Nanobody variants against a Deinococcus response regulator

The starting design was a nanobody modelled against a response regulator transcription factor from Deinococcus, possibly just one domain of that protein.

Target sequence: MDGIQTAAEVKRGWPGSGIRVPHATSPLTPRETEVLRLIADGQGNREIAEQLGMSVSTVKLHVQDILVKLRAADRTQAAVQALRRGLL

Starting nanobody: QVKLEESGGGSVQAGGSLRLSCAASGHISSTYFMGWFRQVPGKEREGVARITRSGSLAWYADSVRDRFTISQDNAKNTVYLQMNSLKLEDTAIYYCTLGRYIAPANEADVDVWGQGTQVTVSS

A model of the two together, with the target as the first chain:
Amino acid sequence: MDGIQTAAEVKRGWPGSGIRVPHATSPLTPRETEVLRLIADGQGNREIAEQLGMSVSTVKLHVQDILVKLRAADRTQAAVQALRRGLL
Amino acid sequence: QVKLEESGGGSVQAGGSLRLSCAASGHISSTYFMGWFRQVPGKEREGVARITRSGSLAWYADSVRDRFTISQDNAKNTVYLQMNSLKLEDTAIYYCTLGRYIAPANEADVDVWGQGTQVTVSS
């Protein structure tokens, strides 16, 4: 029932480490992709919440999950990874 | 400011189960992960499990994967640790923790500690 498949890949201080490589990537959901696109456009959580019709609290939960899935330390790194890896 | 209160510890025979609970008081920033560390007698405190605030992703130490399950109730600021198939080596003080990493390297990655609850597994 767990969302994270592997601790063997985890390195100290890496917030996104926990996705096992063969089956490890928990892909972004369609909703998370929408949120990530708006992050990459420079929108804040309030603007994202308004545009997607969700609460700011819900946006924050999505952001945390995105950071874990992308192994990003913050929103800026998530946006960079989205562009670098062609996730949008 | 944020306080973590553990419950559910106790004694159990090997092969048995226990469920730990941890309630947090106060606001918890979305940058934190709630989870569990433990201290086995004579050893350093080590990470056991952590979970995202949505409850969708979890990390487990290798020694407990497939036997322990972390879950959360974000509306109550509470996390649970279901411990099944307990072994003698699981005997430890279990601490609820907050930290900024889903998969902590060591206790230095913990920002807030609970007081701990004893789990004793006997044969």

Residues are numbered sequentially along each chain, not by an antibody scheme. All structures and binding effects here were computed, not measured, and may be mistaken.

The nanobody sat against a helical stretch of the target. From CDR1, S30 lay against target K60, F33 covered target Q64 and V68, and both S30 and Y32 made backbone hydrogen bonds to Q64. From CDR2, R53 leaned on Q64 and gave it another backbone hydrogen bond, while T52, S54 and S56 all hydrogen-bonded to target D65. Binder L57 rested on target V68 and K69, and W59 on target V10. Every swap below was made in the nanobody, and each candidate was compared with its parent, the best design up to that point.

1. S56→L and L57→Y, both in CDR2, were predicted to make the binder far inferior to the parent. No reliable pose emerged. S56 had hydrogen-bonded to target D65, which a leucine side chain cannot do, and tyrosine brought a bulkier ring to where L57 had met target V68 and K69. Either swap could have been responsible.

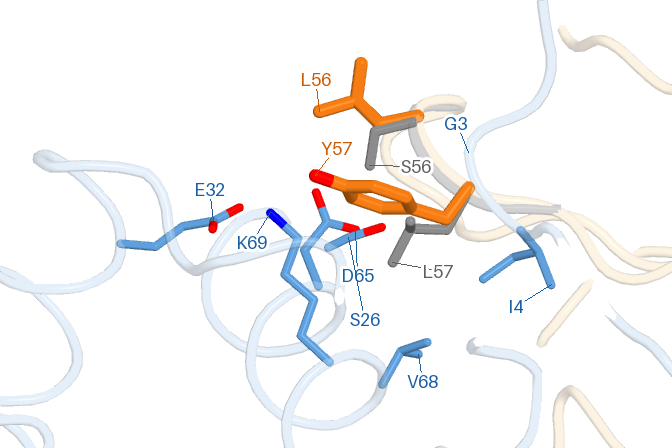
S56→L and L57→Y laid onto the parent's pose near target D65, V68 and K69, with old side chains in gray, new ones in orange and target residues in blue. These views use one predicted model apiece and draw its polar contacts as dashes; the text counts only contacts that most of the models share.

2. With A58→T in CDR2 and Y101→R and P104→T in CDR3, predicted affinity fell steeply. The model could not place this candidate with any certainty. None of the three original residues had touched the target consistently, so the contacts did not explain the loss.

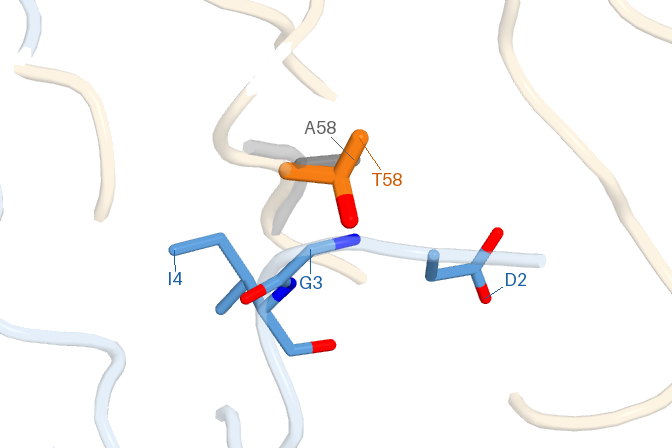
A58→T laid onto the parent's pose, with target D2, G3 and I4.

3. I102→W, A103→Y and P104→N, all in CDR3, greatly improved predicted binding. These positions had made no lasting contact before. Now, in a different pose, W102 lay on target V68, and Y103 lay against target V68 and R71 while hydrogen-bonding to the V68 backbone. N104 stayed out of the interface. Aromatic rings are well suited to covering an exposed valine and the flank of an arginine, which plausibly accounted for the gain, though no swap was tested alone. This candidate became the parent.

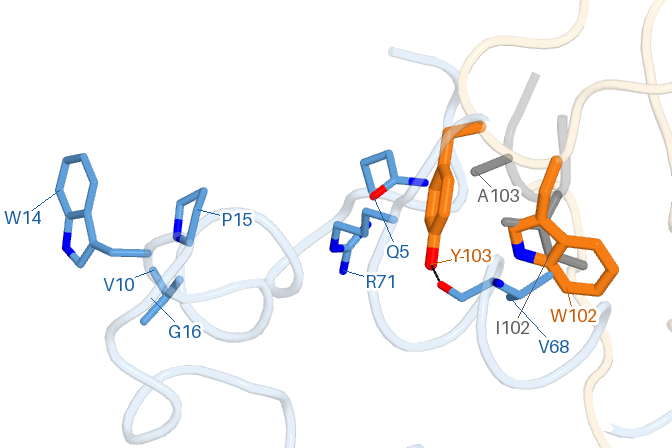
I102→W and A103→Y, with target V68, R71 and nearby residues.

4. Carrying T52→V in CDR2 and N104→Q in CDR3, the binder was expected to bind much less avidly. It had no dependable pose. Valine is nearly the shape of threonine but lacks the hydroxyl with which T52 could bond to target D65. That made it the likelier culprit, since N104 had been out of contact, although an effect on the CDR3 loop could not be excluded.

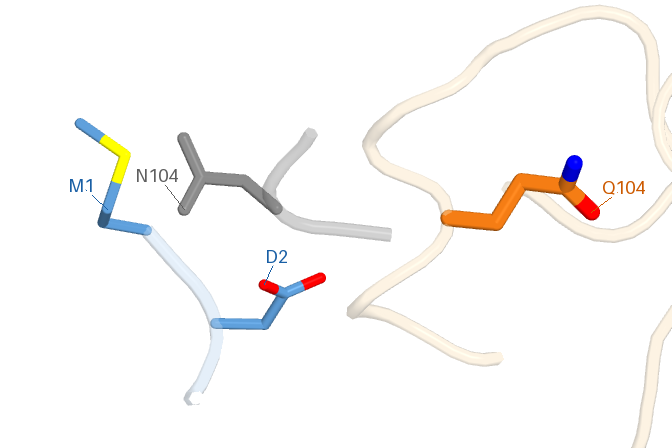
N104→Q laid onto the parent's pose, with target M1 and D2.

5. S56→D in CDR2 and Y103→M in CDR3 left the binder well below the parent in the predictions. No convincing complex formed in the model. Aspartate replaced a hydrogen-bond partner of target D65 with a like charge, while methionine gave up the ring and hydroxyl of the residue that had engaged target V68 and R71. Both were plausible liabilities.

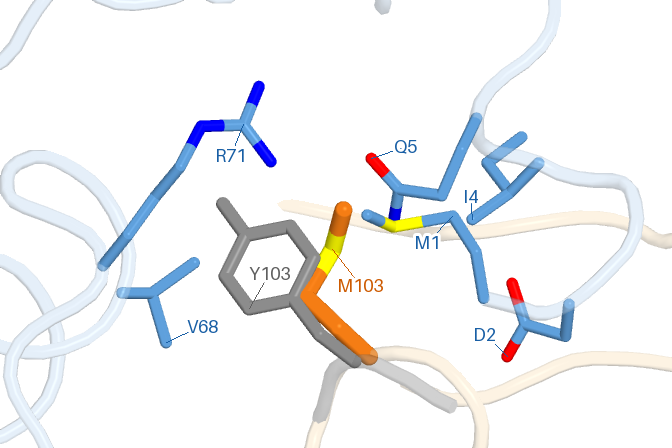
Y103→M laid onto the parent's pose, with target V68, R71 and residues near the N-terminus.

6. With S30→T in CDR1 and L57→I in CDR2, predicted affinity rose. The pose shifted, and T30 kept the serine's contact with target K60 and its backbone hydrogen bond to target Q64. I57 still touched target V68 and K69 and now met D65 too. Branching closer to the backbone may have given a snugger fit against the helix, but the two contributions could not be separated. Both swaps were carried forward.

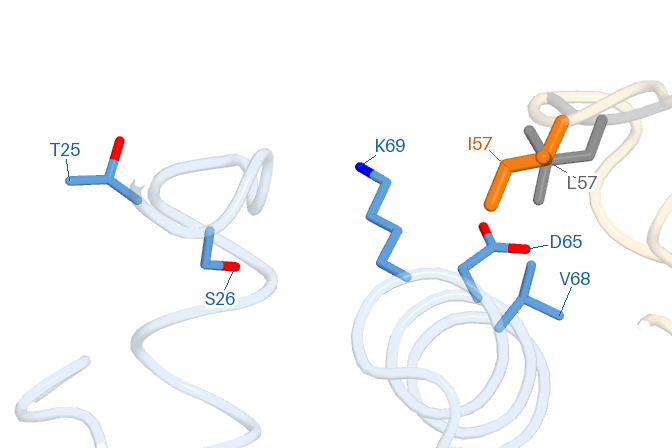
L57→I, with target D65, V68 and K69.

7. T30→N in CDR1 and Y103→K in CDR3 severely impaired modelled binding. In a shifted pose, N30 retained the backbone bond to target Q64 but rested on target L61 instead of K60. K103 lost the tyrosine's packing and its hydrogen bond to target V68, and put a positive charge near target R71. Repulsion on top of lost contact seemed the stronger explanation.

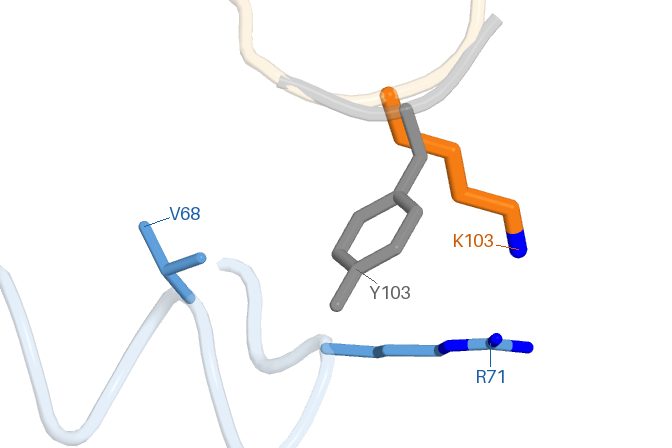
Y103→K, with target V68 and R71.

8. With Y32→S in CDR1, W59→Y in CDR2 and Y103→Q in CDR3, the binder was predicted to hold the target far more weakly. The pose moved, but S32 preserved the bond to target Q64, as a backbone interaction can. Y59 only grazed target I19, R20 and P22, whereas W59 had no persistent contact in this parent. Q103 still lay against target R71 but lost both the packing and the hydrogen bond at V68, suggesting that reaching the arginine was not enough.

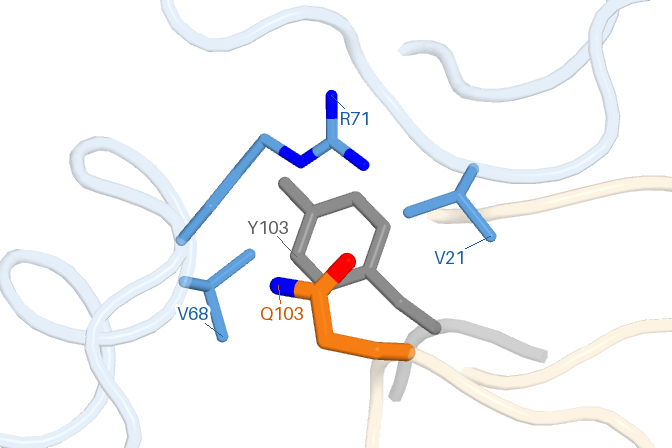
Y103→Q with the parent laid onto the new pose, showing target V21, V68 and R71.

9. S56→N and A58→S in CDR2, together with Y101→M in CDR3, made the binder superior to the parent in the model. The pose adjusted, and N56 hydrogen-bonded to target D65 as the serine had. Its neutral amide can donate to a carboxylate, unlike the leucine and charged aspartate tried there earlier. Positions 58 and 101 had no regular contact before or after, so the contacts left the gain unexplained. All three swaps passed into the new parent.

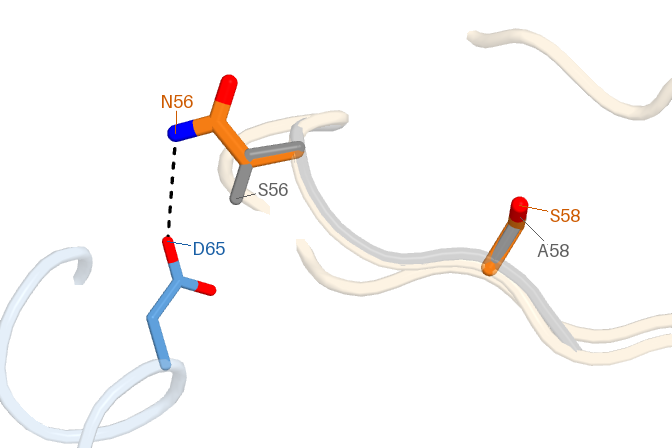
S56→N and A58→S with the parent laid onto the new pose, showing target D65.

10. Given T30→S in CDR1, I57→L in CDR2 and W102→L in CDR3, affinity was expected to drop sharply. The first two swaps undid candidate 6. S30 kept its contacts, but L57 no longer reached target D65, and in the shifted pose binder T52 lost its hydrogen bond to that aspartate. L102 still touched target V68, though leucine offers less surface than tryptophan. The loss may have been shared between the D65 and V68 patches.

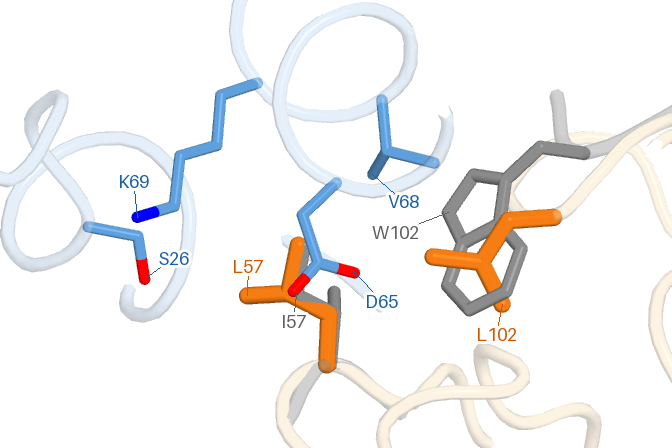
I57→L and W102→L with the parent laid onto the new pose, showing target D65, V68 and K69.

11. F33→Y in CDR1 and Y103→F in CDR3 were predicted to weaken binding. Despite a shift in pose, both rings kept their neighbours: target Q64 and V68 for position 33, and target V68 and R71 for position 103. What disappeared was the hydrogen bond from position 103 to the V68 backbone. This pointed to a useful role for the Y103 hydroxyl, although the hydroxyl added at 33 might also have cost something.

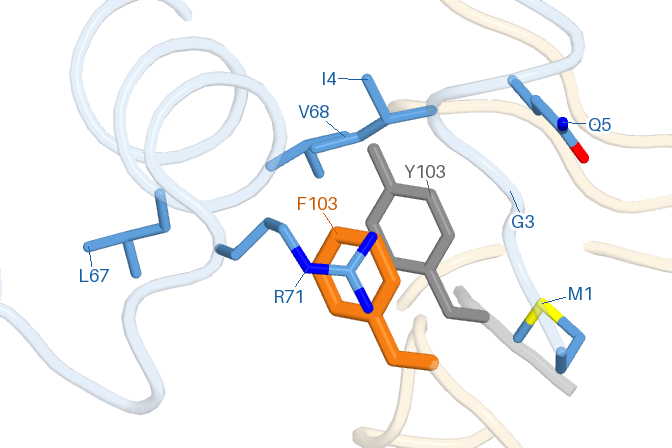
Y103→F, with target L67, V68 and R71.

12. With T30→A in CDR1 and I57→E and S58→G in CDR2, the binder was expected to bind the target far less avidly. The model settled on no trustworthy pose. Alanine trimmed the side chain that had met target K60, and glycine may have loosened CDR2. Glutamate replaced the hydrophobic contact with target D65, V68 and K69 by an acid, which might have paired with the lysine but would have been unwelcome beside the other two.

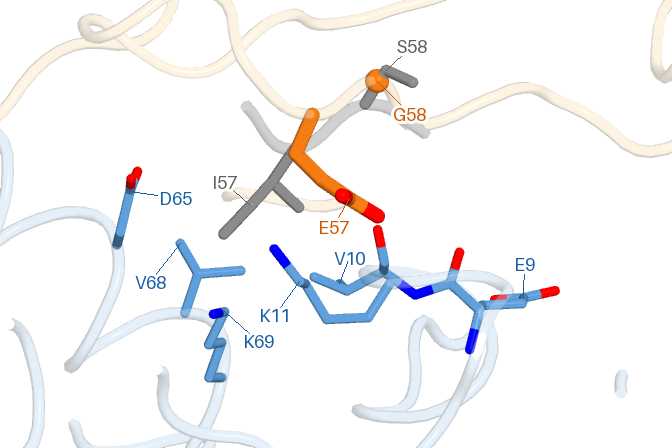
I57→E and S58→G laid onto the parent's pose, with target D65, V68 and K69.

13. T30→N and T31→L in CDR1, with W102→Y in CDR3, were predicted to make the binder inferior to the parent. The pose shifted, yet the partners stayed the same. N30 met target K60 and kept the backbone bond to Q64, L31 merely brushed Q64 as the threonine had, and Y102 lay on target V68. A smaller ring may have covered the valine less well, but the contacts gave no clear cause.

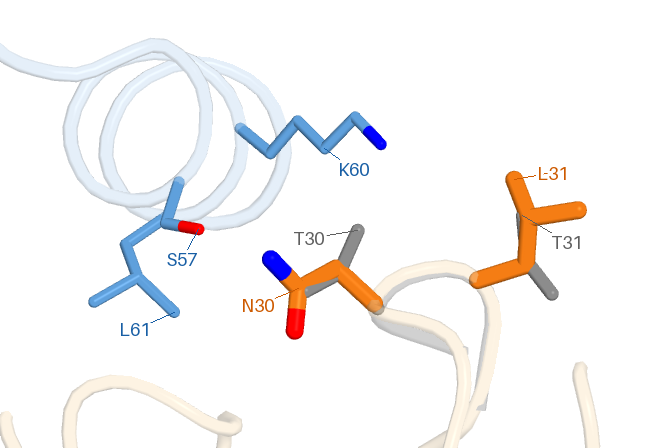
T30→N and T31→L with the parent laid onto the new pose, showing target S57, K60 and L61.

14. With T30→M and F33→I in CDR1 and R53→L in CDR2, computed affinity fell a long way. M30 and L53 kept the old contacts, and M30 also reached target V63. I33, however, left target V68 and scarcely met Q64. As the pose moved, binder M101 gained contact with target L67 and W102 bonded to the backbone of target A72, but Y103 lost its bond to V68 and its contact with R71. The new contacts apparently did not compensate, and the F33 ring may have helped hold the parent's arrangement.

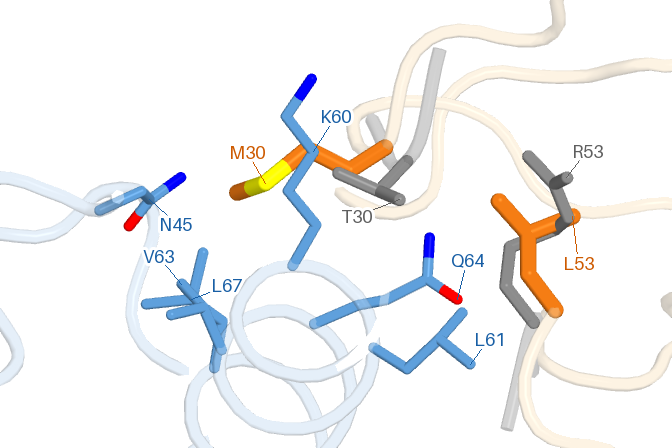
T30→M and R53→L with the parent laid onto the new pose, showing target K60, V63, Q64 and L67.

15. T52→K in CDR2 and Y103→M in CDR3 did serious harm to predicted binding. No credible pose was found. Lysine might seem a natural partner for target D65, but it may have been too long for the place where threonine had bonded. Since methionine again removed the tyrosine's grip on target V68 and R71, the lysine could not be judged separately.

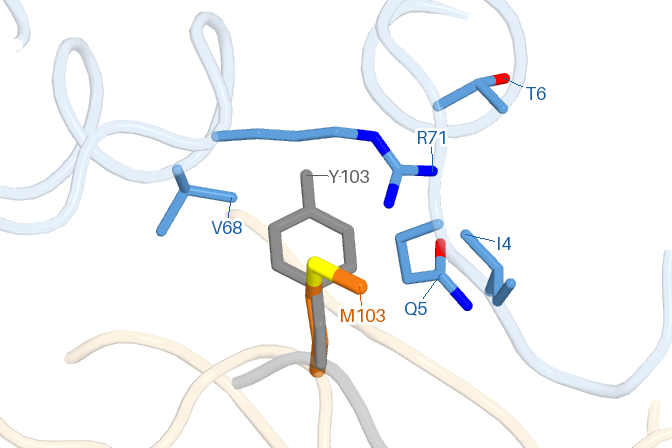
Y103→M laid onto the parent's pose, with target V68, R71 and residues near the N-terminus.

16. With R53→Y, S58→H and W59→S, all in CDR2, the binder was predicted to bind far less avidly. Its placement on the target was uncertain. Only R53 had been in steady contact, lying on target Q64 and bonding to it through the backbone. A rigid ring may have fitted poorly there, or the three swaps may have reshaped the loop that faced target D65.

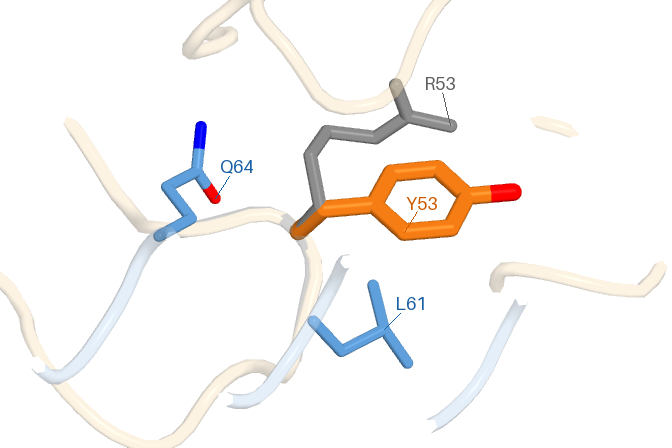
R53→Y laid onto the parent's pose, with target L61 and Q64.

17. Y32→F in CDR1, with T52→Y and S54→I in CDR2, made the modelled binder much poorer than the parent. It found no well-defined pose. Phenylalanine could in principle have kept the backbone bond to target Q64. The other swaps replaced two small hydrogen-bond partners of target D65 with a bulky ring and a hydrophobic branch, probably crowding the aspartate and leaving it short of donors.

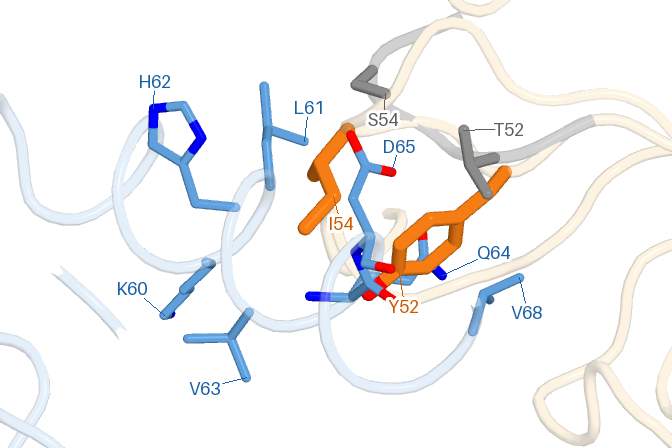
T52→Y and S54→I laid onto the parent's pose, with target L61, Q64, D65 and V68.

The best design overall was candidate 9, which had a confidently modelled interface and was predicted to bind far better than the start. It carried S30→T, S56→N, L57→I, A58→S, Y101→M, I102→W, A103→Y and P104→N.

Final nanobody: QVKLEESGGGSVQAGGSLRLSCAASGHISTTYFMGWFRQVPGKEREGVARITRSGNISWYADSVRDRFTISQDNAKNTVYLQMNSLKLEDTAIYYCTLGRMWYNANEADVDVWGQGTQVTVSS

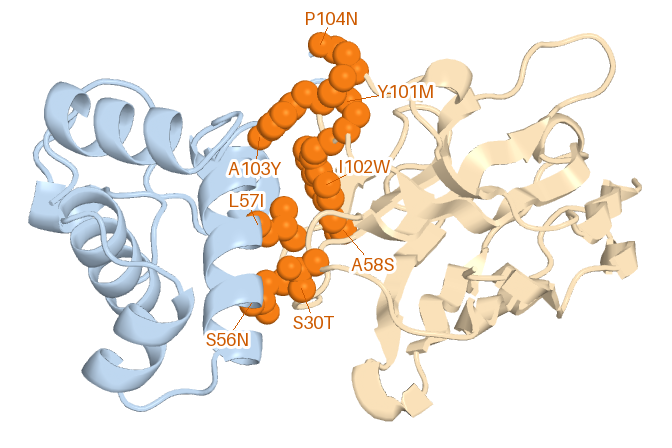
The whole final complex, with the target in pale blue, the binder in pale orange and side chains that differ from the start as orange spheres.

The predictions favored a binder that met the target's helical face in three ways. Target K60 and Q64 were held by a small threonine at binder position 30 and by backbone hydrogen bonds from positions 30, 32 and 53. Target D65 was best served by compact, neutral donors: T52, S54 and asparagine or serine at 56. Target V68 was covered by hydrophobic and aromatic side chains, namely F33, I57, W102 and Y103, with the tyrosine also bonding to its backbone and lying against target R71.

The predictions argued against bulky, hydrophobic or acidic replacements for the donors around D65, an acid at 57, a positive charge beside R71, and shrinking the rings at 33 and 102. Every candidate that gave up Y103 fared worse in the model. Because swaps always came in groups, these preferences remain inferences about the individual positions.